Swaps in a minibinder against HypA

The binder covers a mostly looped surface of HypA, a hydrogenase maturation factor from Paucidesulfovibrio. Nonpolar side chains lie there among exposed backbone groups and charged residues, with short stretches of strand alongside.

Target sequence: MHEMSLIDSILNILADERSKQNLGKITKVTLQNGKLAGVVTEALLFAWEALTPGTQFEGCEIEVRETPLILRCFSCKKEFEAESAMLAECPECGQEIGHEVVSGREFLIENVEVEDSEGEAGGDTAPTS

Starting binder, 86 residues: GKIMYLVLFEQDEYGRFDADDVVVKESDDYEEVIEEVYGVEVEKFLEKDNKAAYEAEDGTIYNVAFYDTEKEAEDYAEKVIEAAKQ

Structure prediction before any mutation:
Amino acid sequence: MHEMSLIDSILNILADERSKQNLGKITKVTLQNGKLAGVVTEALLFAWEALTPGTQFEGCEIEVRETPLILRCFSCKKEFEAESAMLAECPECGQEIGHEVVSGREFLIENVEVEDSEGEAGGDTAPTS
Amino acid sequence: GKIMYLVLFEQDEYGRFDADDVVVKESDDYEEVIEEVYGVEVEKFLEKDNKAAYEAEDGTIYNVAFYDTEKEAEDYAEKVIEAAKQ
Repeated sequence: MHEMSLIDSILNILADERSKQNLGKITKVTLQNGKLAGVVTEALLFAWEALTPGTQFEGCEIEVRETPLILRCFSCKKEFEAESAMLAECPECGQEIGHEVVSGREFLIENVEVEDSEGEAGGDTAPTS
Repeated sequence: GKIMYLVLFEQDEYGRFDADDVVVKESDDYEEVIEEVYGVEVEKFLEKDNKAAYEAEDGTIYNVAFYDTEKEAEDYAEKVIEAAKQ
């Protein structure tokens, strides 16, 4: 499943980032899923539940924020919400093709919440930043 | 065959296109023209009114507008070209 591979990649990215920055436990991850990202939110949620038990992400909350497709009409420059980047009728002037994609193709990690690193202090001679 | 005039242009994943790449074609076999210009099967296109479009996996959008007269096609192409320069 495509979303299984995406979540696996996200967990690897988060684990690497946690190690590099010496972060506390990651407790919540918010993903942004654009209308045209080609990603099914429900499948992401299933993949999360399948891949997090038994890992540092067990009990970590996931939120997927679906974002609209916003186009800008090539003719009149009106920005409008659409269901598709193609054959989308501009509500002001009726043009159907040629519109710029302002947003809606993104799939990204929007936010990560962590616990304080309280349990990782002590005994270590390395400087803290 | 029915003679039609096609305006063809493609956009990148951000919806941008070059004015120099807008073409107007006369054809009695619009499927052949679409395949020749874009290299994409006509069955992939969705149609609405006098327009057709297909979005490839890389985000490229292939556009076609169909007109009954050369004048209409050229007028539309000029509009598209002008918009690309803004």

All structures and binding effects here are model predictions, and experiments could show something different. Each candidate carries two swaps in the binder and is compared with the parent sequence, the best design up to that point.

1. The first candidate changes glutamine 11 to lysine and tyrosine 76 to phenylalanine. Gln11, on strand 1, hydrogen bonds to the backbone of target Gly98 and His99, while Tyr76, on helix 2, rests against target Ile97. The modeled complex suggests that these swaps greatly loosen binding. No reliable pose emerges. Lysine cannot both donate and accept hydrogen bonds as an amide does, which may matter here.

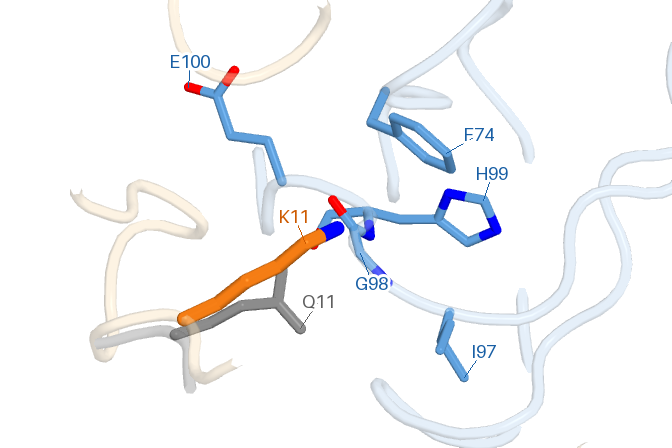
Glutamine 11 to lysine, overlaid on the parent pose near target Ile97, Gly98 and His99, with the old side chain gray, the new one orange and target residues blue. Only one of the repeated predictions is pictured each time, with dashes for its possible hydrogen bonds; the text goes by what most predictions agree on, which may be fewer bonds.

2. Glutamine 11 to asparagine shortens the backbone-binding amide, and lysine 48 to tryptophan replaces a strand 3 contact with target Leu87. After these swaps, the binder is predicted to hold on far more loosely than the parent sequence. Its placement is uncertain. Asparagine may fall short of the target backbone, or tryptophan may crowd Leu87.

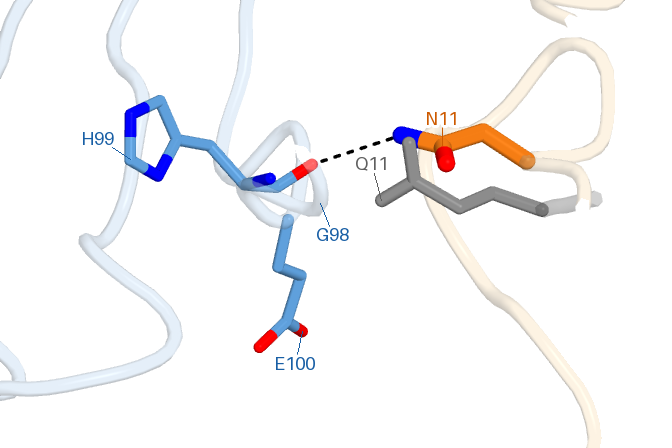
Glutamine 11 to asparagine, with target Gly98, His99 and Glu100.

3. Tyrosine 14 to phenylalanine comes with alanine 53 to isoleucine. Loop residue Tyr14 makes a backbone-to-backbone hydrogen bond with target Val101, and Ala53, on strand 4, nestles against target Met86 and Leu87. Of parent and candidate, the better predicted binder is by far the parent. The candidate has no dependable pose. Phenylalanine could keep a backbone bond, so crowding by the branched isoleucine seems the likelier cause.

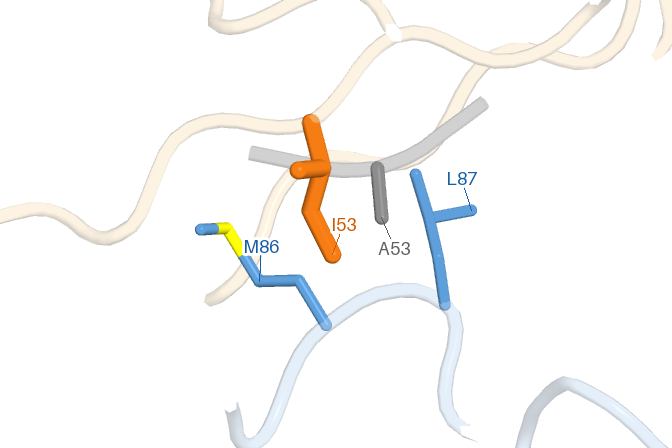
Alanine 53 to isoleucine, with target Met86 and Leu87.

4. This candidate changes leucine 46 to tryptophan and lysine 51 to arginine. Leu46, on strand 3, touches target Met86; Lys51, on strand 4, lies against target Ile97 and forms a salt bridge with target Glu96. Predicted affinity goes down sharply, and the model cannot place the binder with confidence. Arginine keeps the charge, but either larger side chain could disturb the fit.

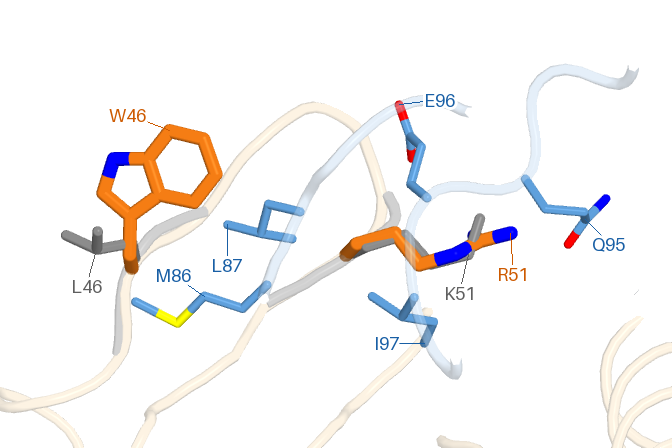
Lysine 51 to arginine and leucine 46 to tryptophan, overlaid on the parent pose near target Met86, Glu96 and Ile97.

5. Phenylalanine 17 to proline is paired with tyrosine 54 to aspartate. Loop residue Phe17 only grazes target Gly98, as Tyr54 on strand 4 does target Met86. The modeled complex suggests much looser binding, with no settled pose. Such faint contacts do not explain the loss. Proline may distort the loop, or aspartate, a poor strand former, may weaken the sheet.

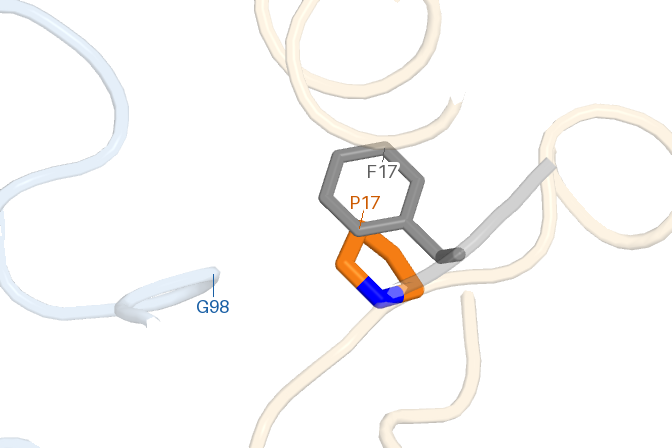
Phenylalanine 17 to proline, with target Gly98.

6. The swaps are glutamate 13 to tyrosine and glutamate 47 to methionine. Loop residue Glu13 lies against target Arg105 and hydrogen bonds to it through its own backbone; Glu47, on strand 3, brushes target Leu87. With these swaps, the binder is expected to hold on more tightly than the parent. Tyr13 keeps both contacts and adds a hydrogen bond to the backbone of Arg105, while Met47 stays peripheral. The added bond is a plausible cause, though removing two negative charges may also help. This candidate becomes the parent sequence.

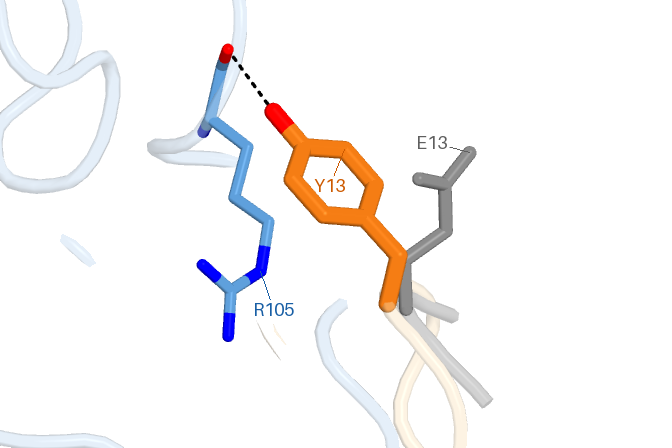
Glutamate 13 to tyrosine, with target Arg105.

7. Tyrosine 14 to phenylalanine returns, now with alanine 53 to phenylalanine. The old residues contact target Val101 and the target Met86–Leu87 pair, respectively. Between the two designs, the model strongly favors the parent, and finds no convincing pose for the candidate. Position 53 may lack room for a ring, although the swap at 14 is shared with candidate 3 and cannot be cleared.

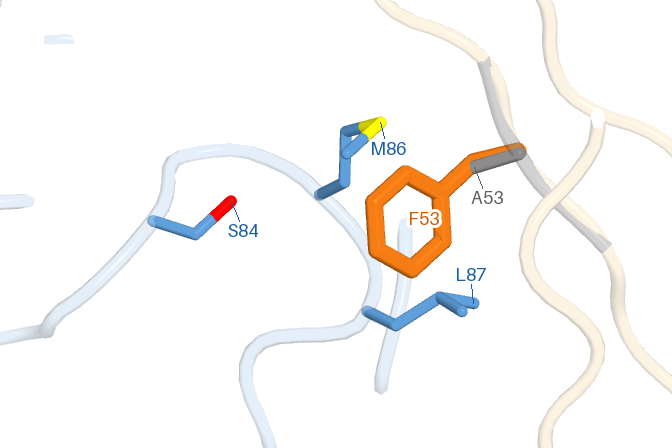
Alanine 53 to phenylalanine, overlaid on the parent pose near target Ser84, Met86 and Leu87.

8. Alanine 53 to proline alters the same contact with target Met86 and Leu87, and alanine 83 to isoleucine enlarges a helix 2 residue touching target Phe74. Computed affinity falls steeply. Pro53 keeps its neighbors and reaches target Ile97, and both Ile83 and binder Phe17 touch Phe74, but binder Tyr76 loses Ile97. Added contacts are not enough, perhaps because proline strains the strand or isoleucine displaces the helix.

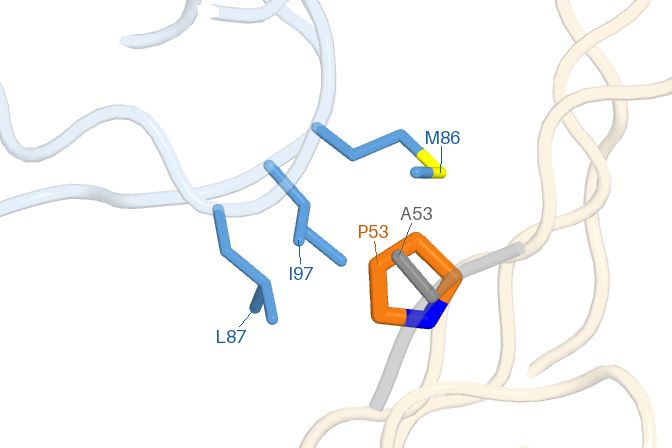
Alanine 53 to proline, with target Met86, Leu87 and Ile97.

9. Glutamine 11 to isoleucine is combined with isoleucine 61 to leucine. Gln11 bonds to the backbone of target Gly98 and His99, and Ile61, on strand 5, rests on target Ala85. Modeling suggests that the pair loosens binding severely, leaving no trustworthy pose. An isoleucine side chain cannot hydrogen bond, and all three replacements so far are consistent with a need for glutamine's amide and reach.

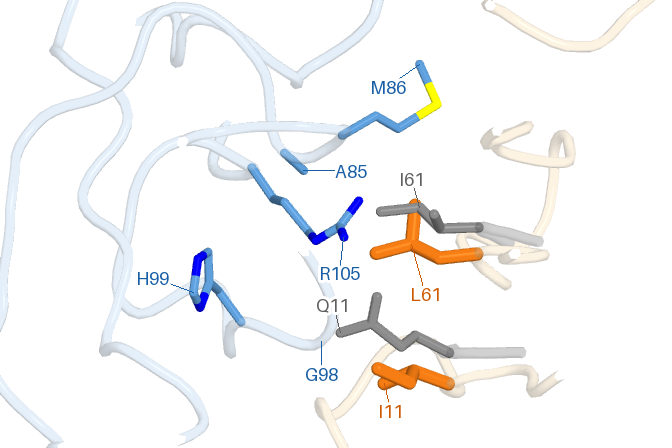
Glutamine 11 to isoleucine and isoleucine 61 to leucine, with target Ala85, Met86, Gly98 and His99.

10. This candidate changes tyrosine 54 to glutamine and glycine 59 to alanine. Tyr54 skims target Met86, and Gly59, on strand 5, skims target Arg105. Afterward, the binder's predicted hold is far looser than the parent's. The pose is unresolved, and the contacts offer no explanation. Tyr54 has now been replaced in two weak candidates, so its ring may support the binder's own fold.

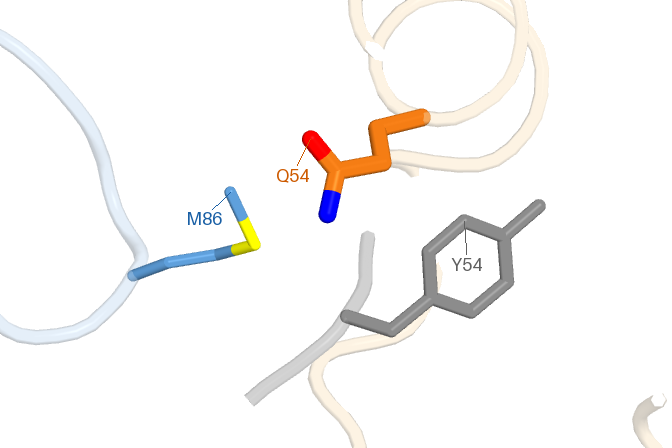
Tyrosine 54 to glutamine, overlaid on the parent pose near target Met86.

11. Phenylalanine 9 to leucine accompanies phenylalanine 17 to aspartate. Phe9, on strand 1, covers target Ile97 and Gly98, while Phe17 sits at the edge of Gly98. Of the two sequences, the parent is the much better binder in the model, which cannot settle on a pose for the candidate. Losing both rings probably leaves this nonpolar patch poorly covered.

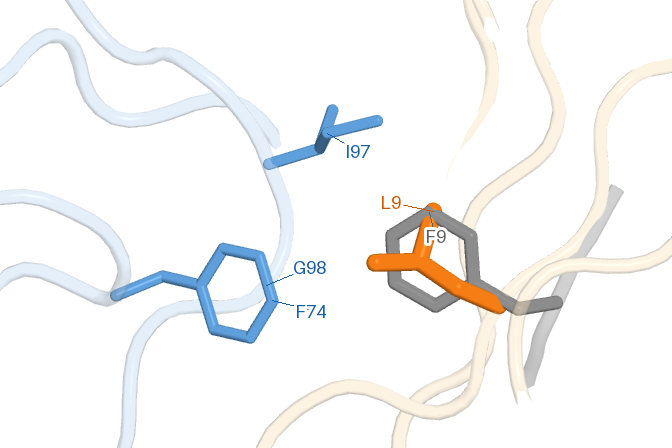
Phenylalanine 9 to leucine, with target Phe74, Ile97 and Gly98.

12. The swaps are glutamate 55 to arginine and asparagine 63 to aspartate. Glu55, on strand 4, touches target Met86 and forms a salt bridge with target Arg105; Asn63, on strand 5, touches target Ile97. Predicted affinity drops a long way. The binder adopts a different pose, with Arg55 meeting target Glu3 and Gly38, and Asp63 pairing with Arg105. Repulsion from Arg105 and a new charge beside Ile97 could each disfavor the original arrangement.

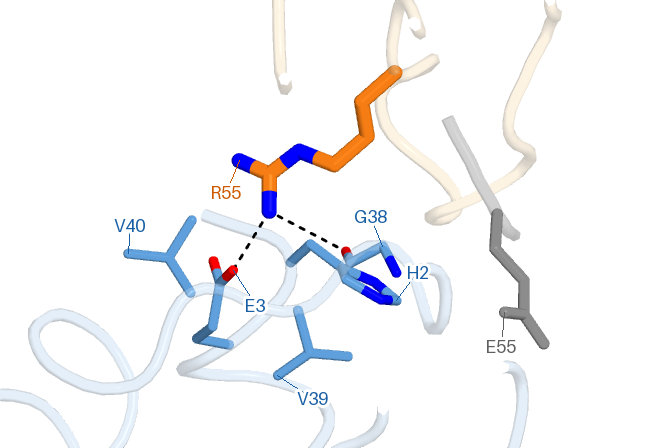
Glutamate 55 to arginine, with the old binder laid onto the new pose near target Glu3 and Gly38.

13. Tyrosine 13 to arginine and glutamate 55 to lysine both replace partners of target Arg105, one hydrogen bonded and the other salt bridged. The calculation suggests greatly loosened binding. No clear pose is found. Two new positive charges near an arginine probably repel it, in keeping with the previous charge reversal at 55.

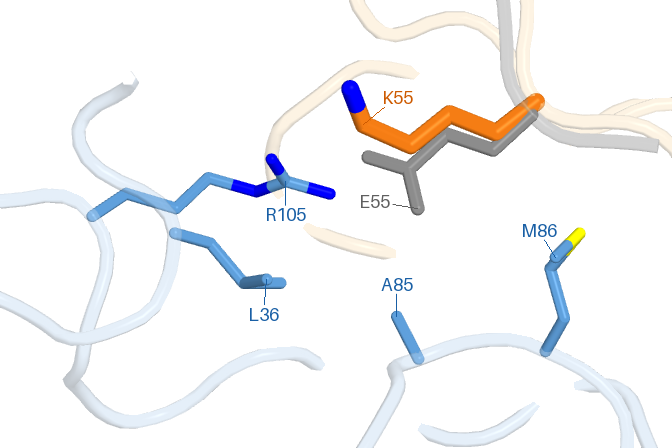
Glutamate 55 to lysine, overlaid on the parent pose near target Met86 and Arg105.

14. Tyrosine 14 to lysine is paired with valine 80 to leucine. Tyr14 makes the backbone bond with target Val101, and Val80, on helix 2, touches target Phe74. After these swaps, the modeled binder holds on more tightly than the parent. Both contacts survive. Binder Ile61 also reaches target Met86, and binder Tyr76 gains contact with Phe74 and a hydrogen bond to target Gln95. Leucine suits a helix better than valine and may seat it more snugly, though the credit cannot be divided. This candidate is the new parent sequence.

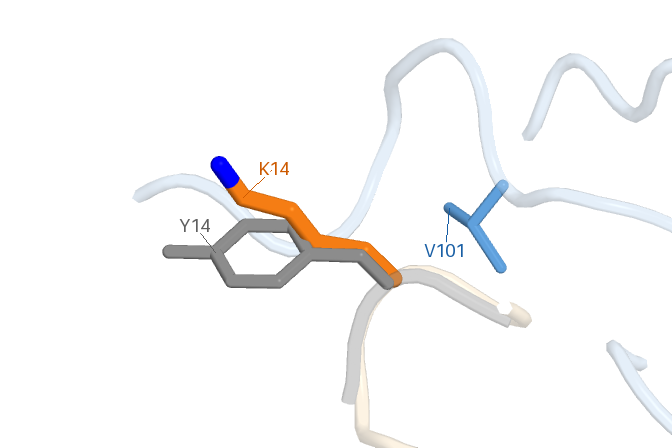
Tyrosine 14 to lysine, with target Val101.

15. This candidate changes alanine 52 to leucine and alanine 53 to tryptophan. On strand 4, Ala52 just reaches target Leu87, and Ala53 fits against target Met86 and Leu87. The better predicted binder of the two is the parent, by a wide margin. The candidate lacks a credible pose. Like the other replacements at 53, tryptophan probably disrupts a close fit that suits alanine.

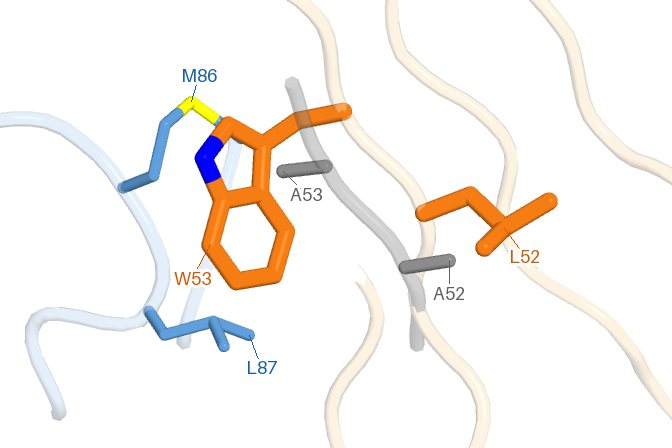
Alanine 53 to tryptophan and alanine 52 to leucine, with target Met86 and Leu87.

16. Phenylalanine 17 to glutamine comes with isoleucine 61 to threonine. In this parent, Phe17 lies against target Gly98, and Ile61 spans target Ala85 and Met86. Expected affinity goes down markedly. Gln17 makes no lasting contact, and Thr61 keeps only Met86. Elsewhere, binder Tyr13 stops resting on target Arg105, binder Leu46 leaves Met86, and binder Tyr76 loses its bond to target Gln95. Smaller, more polar side chains seem to loosen the packing broadly.

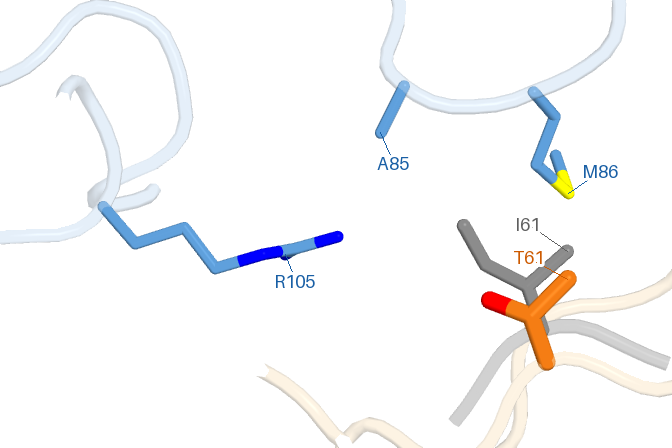
Isoleucine 61 to threonine, with target Ala85, Met86 and Arg105.

17. The swaps are lysine 48 to phenylalanine and leucine 80 to lysine. Lys48 here forms a salt bridge with target Glu96, and Leu80 leans on target Phe74. The model suggests that binding loosens drastically, and it yields no firm pose. One swap removes a favorable charge and the other puts a charge beside a nonpolar ring, so either could be responsible.

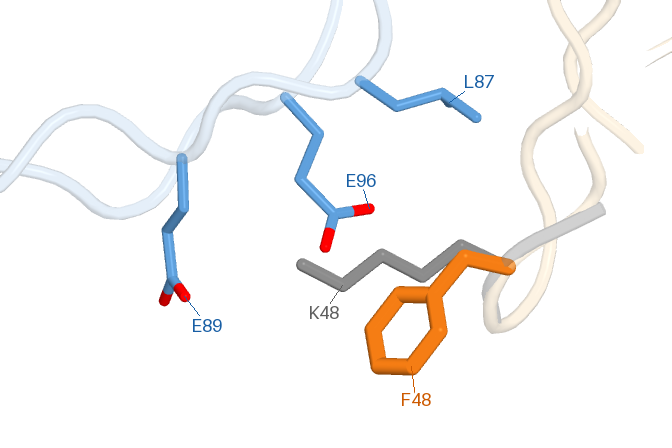
Lysine 48 to phenylalanine, overlaid on the parent pose near target Leu87, Glu89 and Glu96.

18. Glycine 59 to asparagine is combined with tyrosine 76 to phenylalanine. Gly59 is barely within reach of target Arg105; Tyr76 touches target Phe74 and Ile97 and hydrogen bonds to target Gln95. With this pair, the predicted hold is tighter than the parent's. Asn59 now lies against Arg105, and Phe76 keeps both nonpolar contacts without the hydrogen bond. Binder Asp49 gains contact with target Glu96, while binder Tyr13 stops packing against Arg105 and binder Lys79 loses a bond to target Ser75. The hydroxyl at 76 appears dispensable, which points toward the Gln11 swap as the trouble in candidate 1. Both swaps pass into the parent sequence.

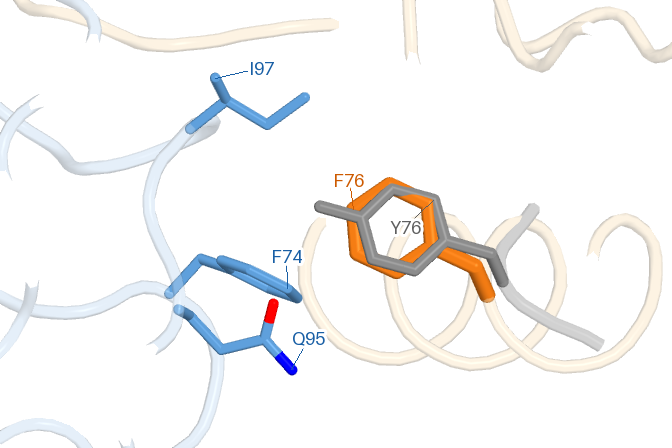
Tyrosine 76 to phenylalanine, with target Phe74, Gln95 and Ile97.

19. Asparagine 59 to glutamate joins lysine 79 to asparagine. Asn59 touches target Arg105, and Lys79, on helix 2, touches target Phe74. Of parent and candidate, neither is clearly the better predicted binder. Glu59 adds a salt bridge with Arg105, while Asn79 all but loses Phe74. The gain and loss may cancel, or both may be small. The parent sequence stays.

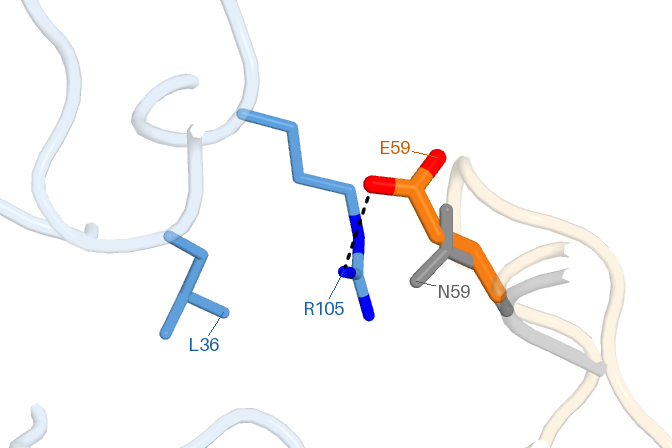
Asparagine 59 to glutamate, with target Leu36 and Arg105.

The best design overall is candidate 18, which carries Tyr13, Lys14, Met47, Asn59, Phe76 and Leu80. It is predicted to bind far better than the starting binder, with a confidently modeled interface.

Final sequence: GKIMYLVLFEQDYKGRFDADDVVVKESDDYEEVIEEVYGVEVEKFLMKDNKAAYEAEDNTIYNVAFYDTEKEAEDFAEKLIEAAKQ

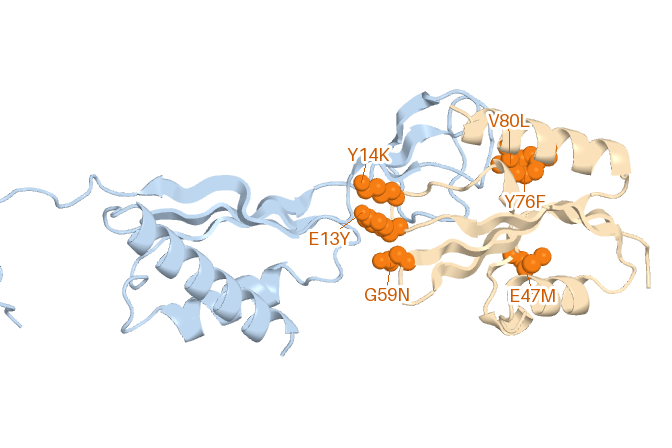
The whole final complex, with the target pale blue, the binder pale orange and side chains that differ from the start as orange spheres.

Because the swaps come in pairs, preferences at single positions remain inferences. The predictions favor nonpolar cover for two parts of this target. Binder Phe9, Phe17, Phe76, Leu80 and Ala83 cover target Phe74, Ile97 and Gly98, while a small Ala53 and a branched Ile61 fit against target Ala85, Met86 and Leu87.

Around these patches, the predictions favor glutamine at binder position 11 for the backbone of target Gly98 and His99, and a backbone bond from position 14 to target Val101. Binder Lys51 pairs with target Glu96, and binder Arg16 with target Glu100. Target Arg105 is best served by an acid at 55, with neutral Tyr13 and Asn59 alongside.

The changes to avoid are bulk or proline at 53, positive charge facing Arg105, polar replacements in the nonpolar patches, and the loss of Gln11 or Lys48. Tyr54 also looks worth keeping, despite its slight contact with the target.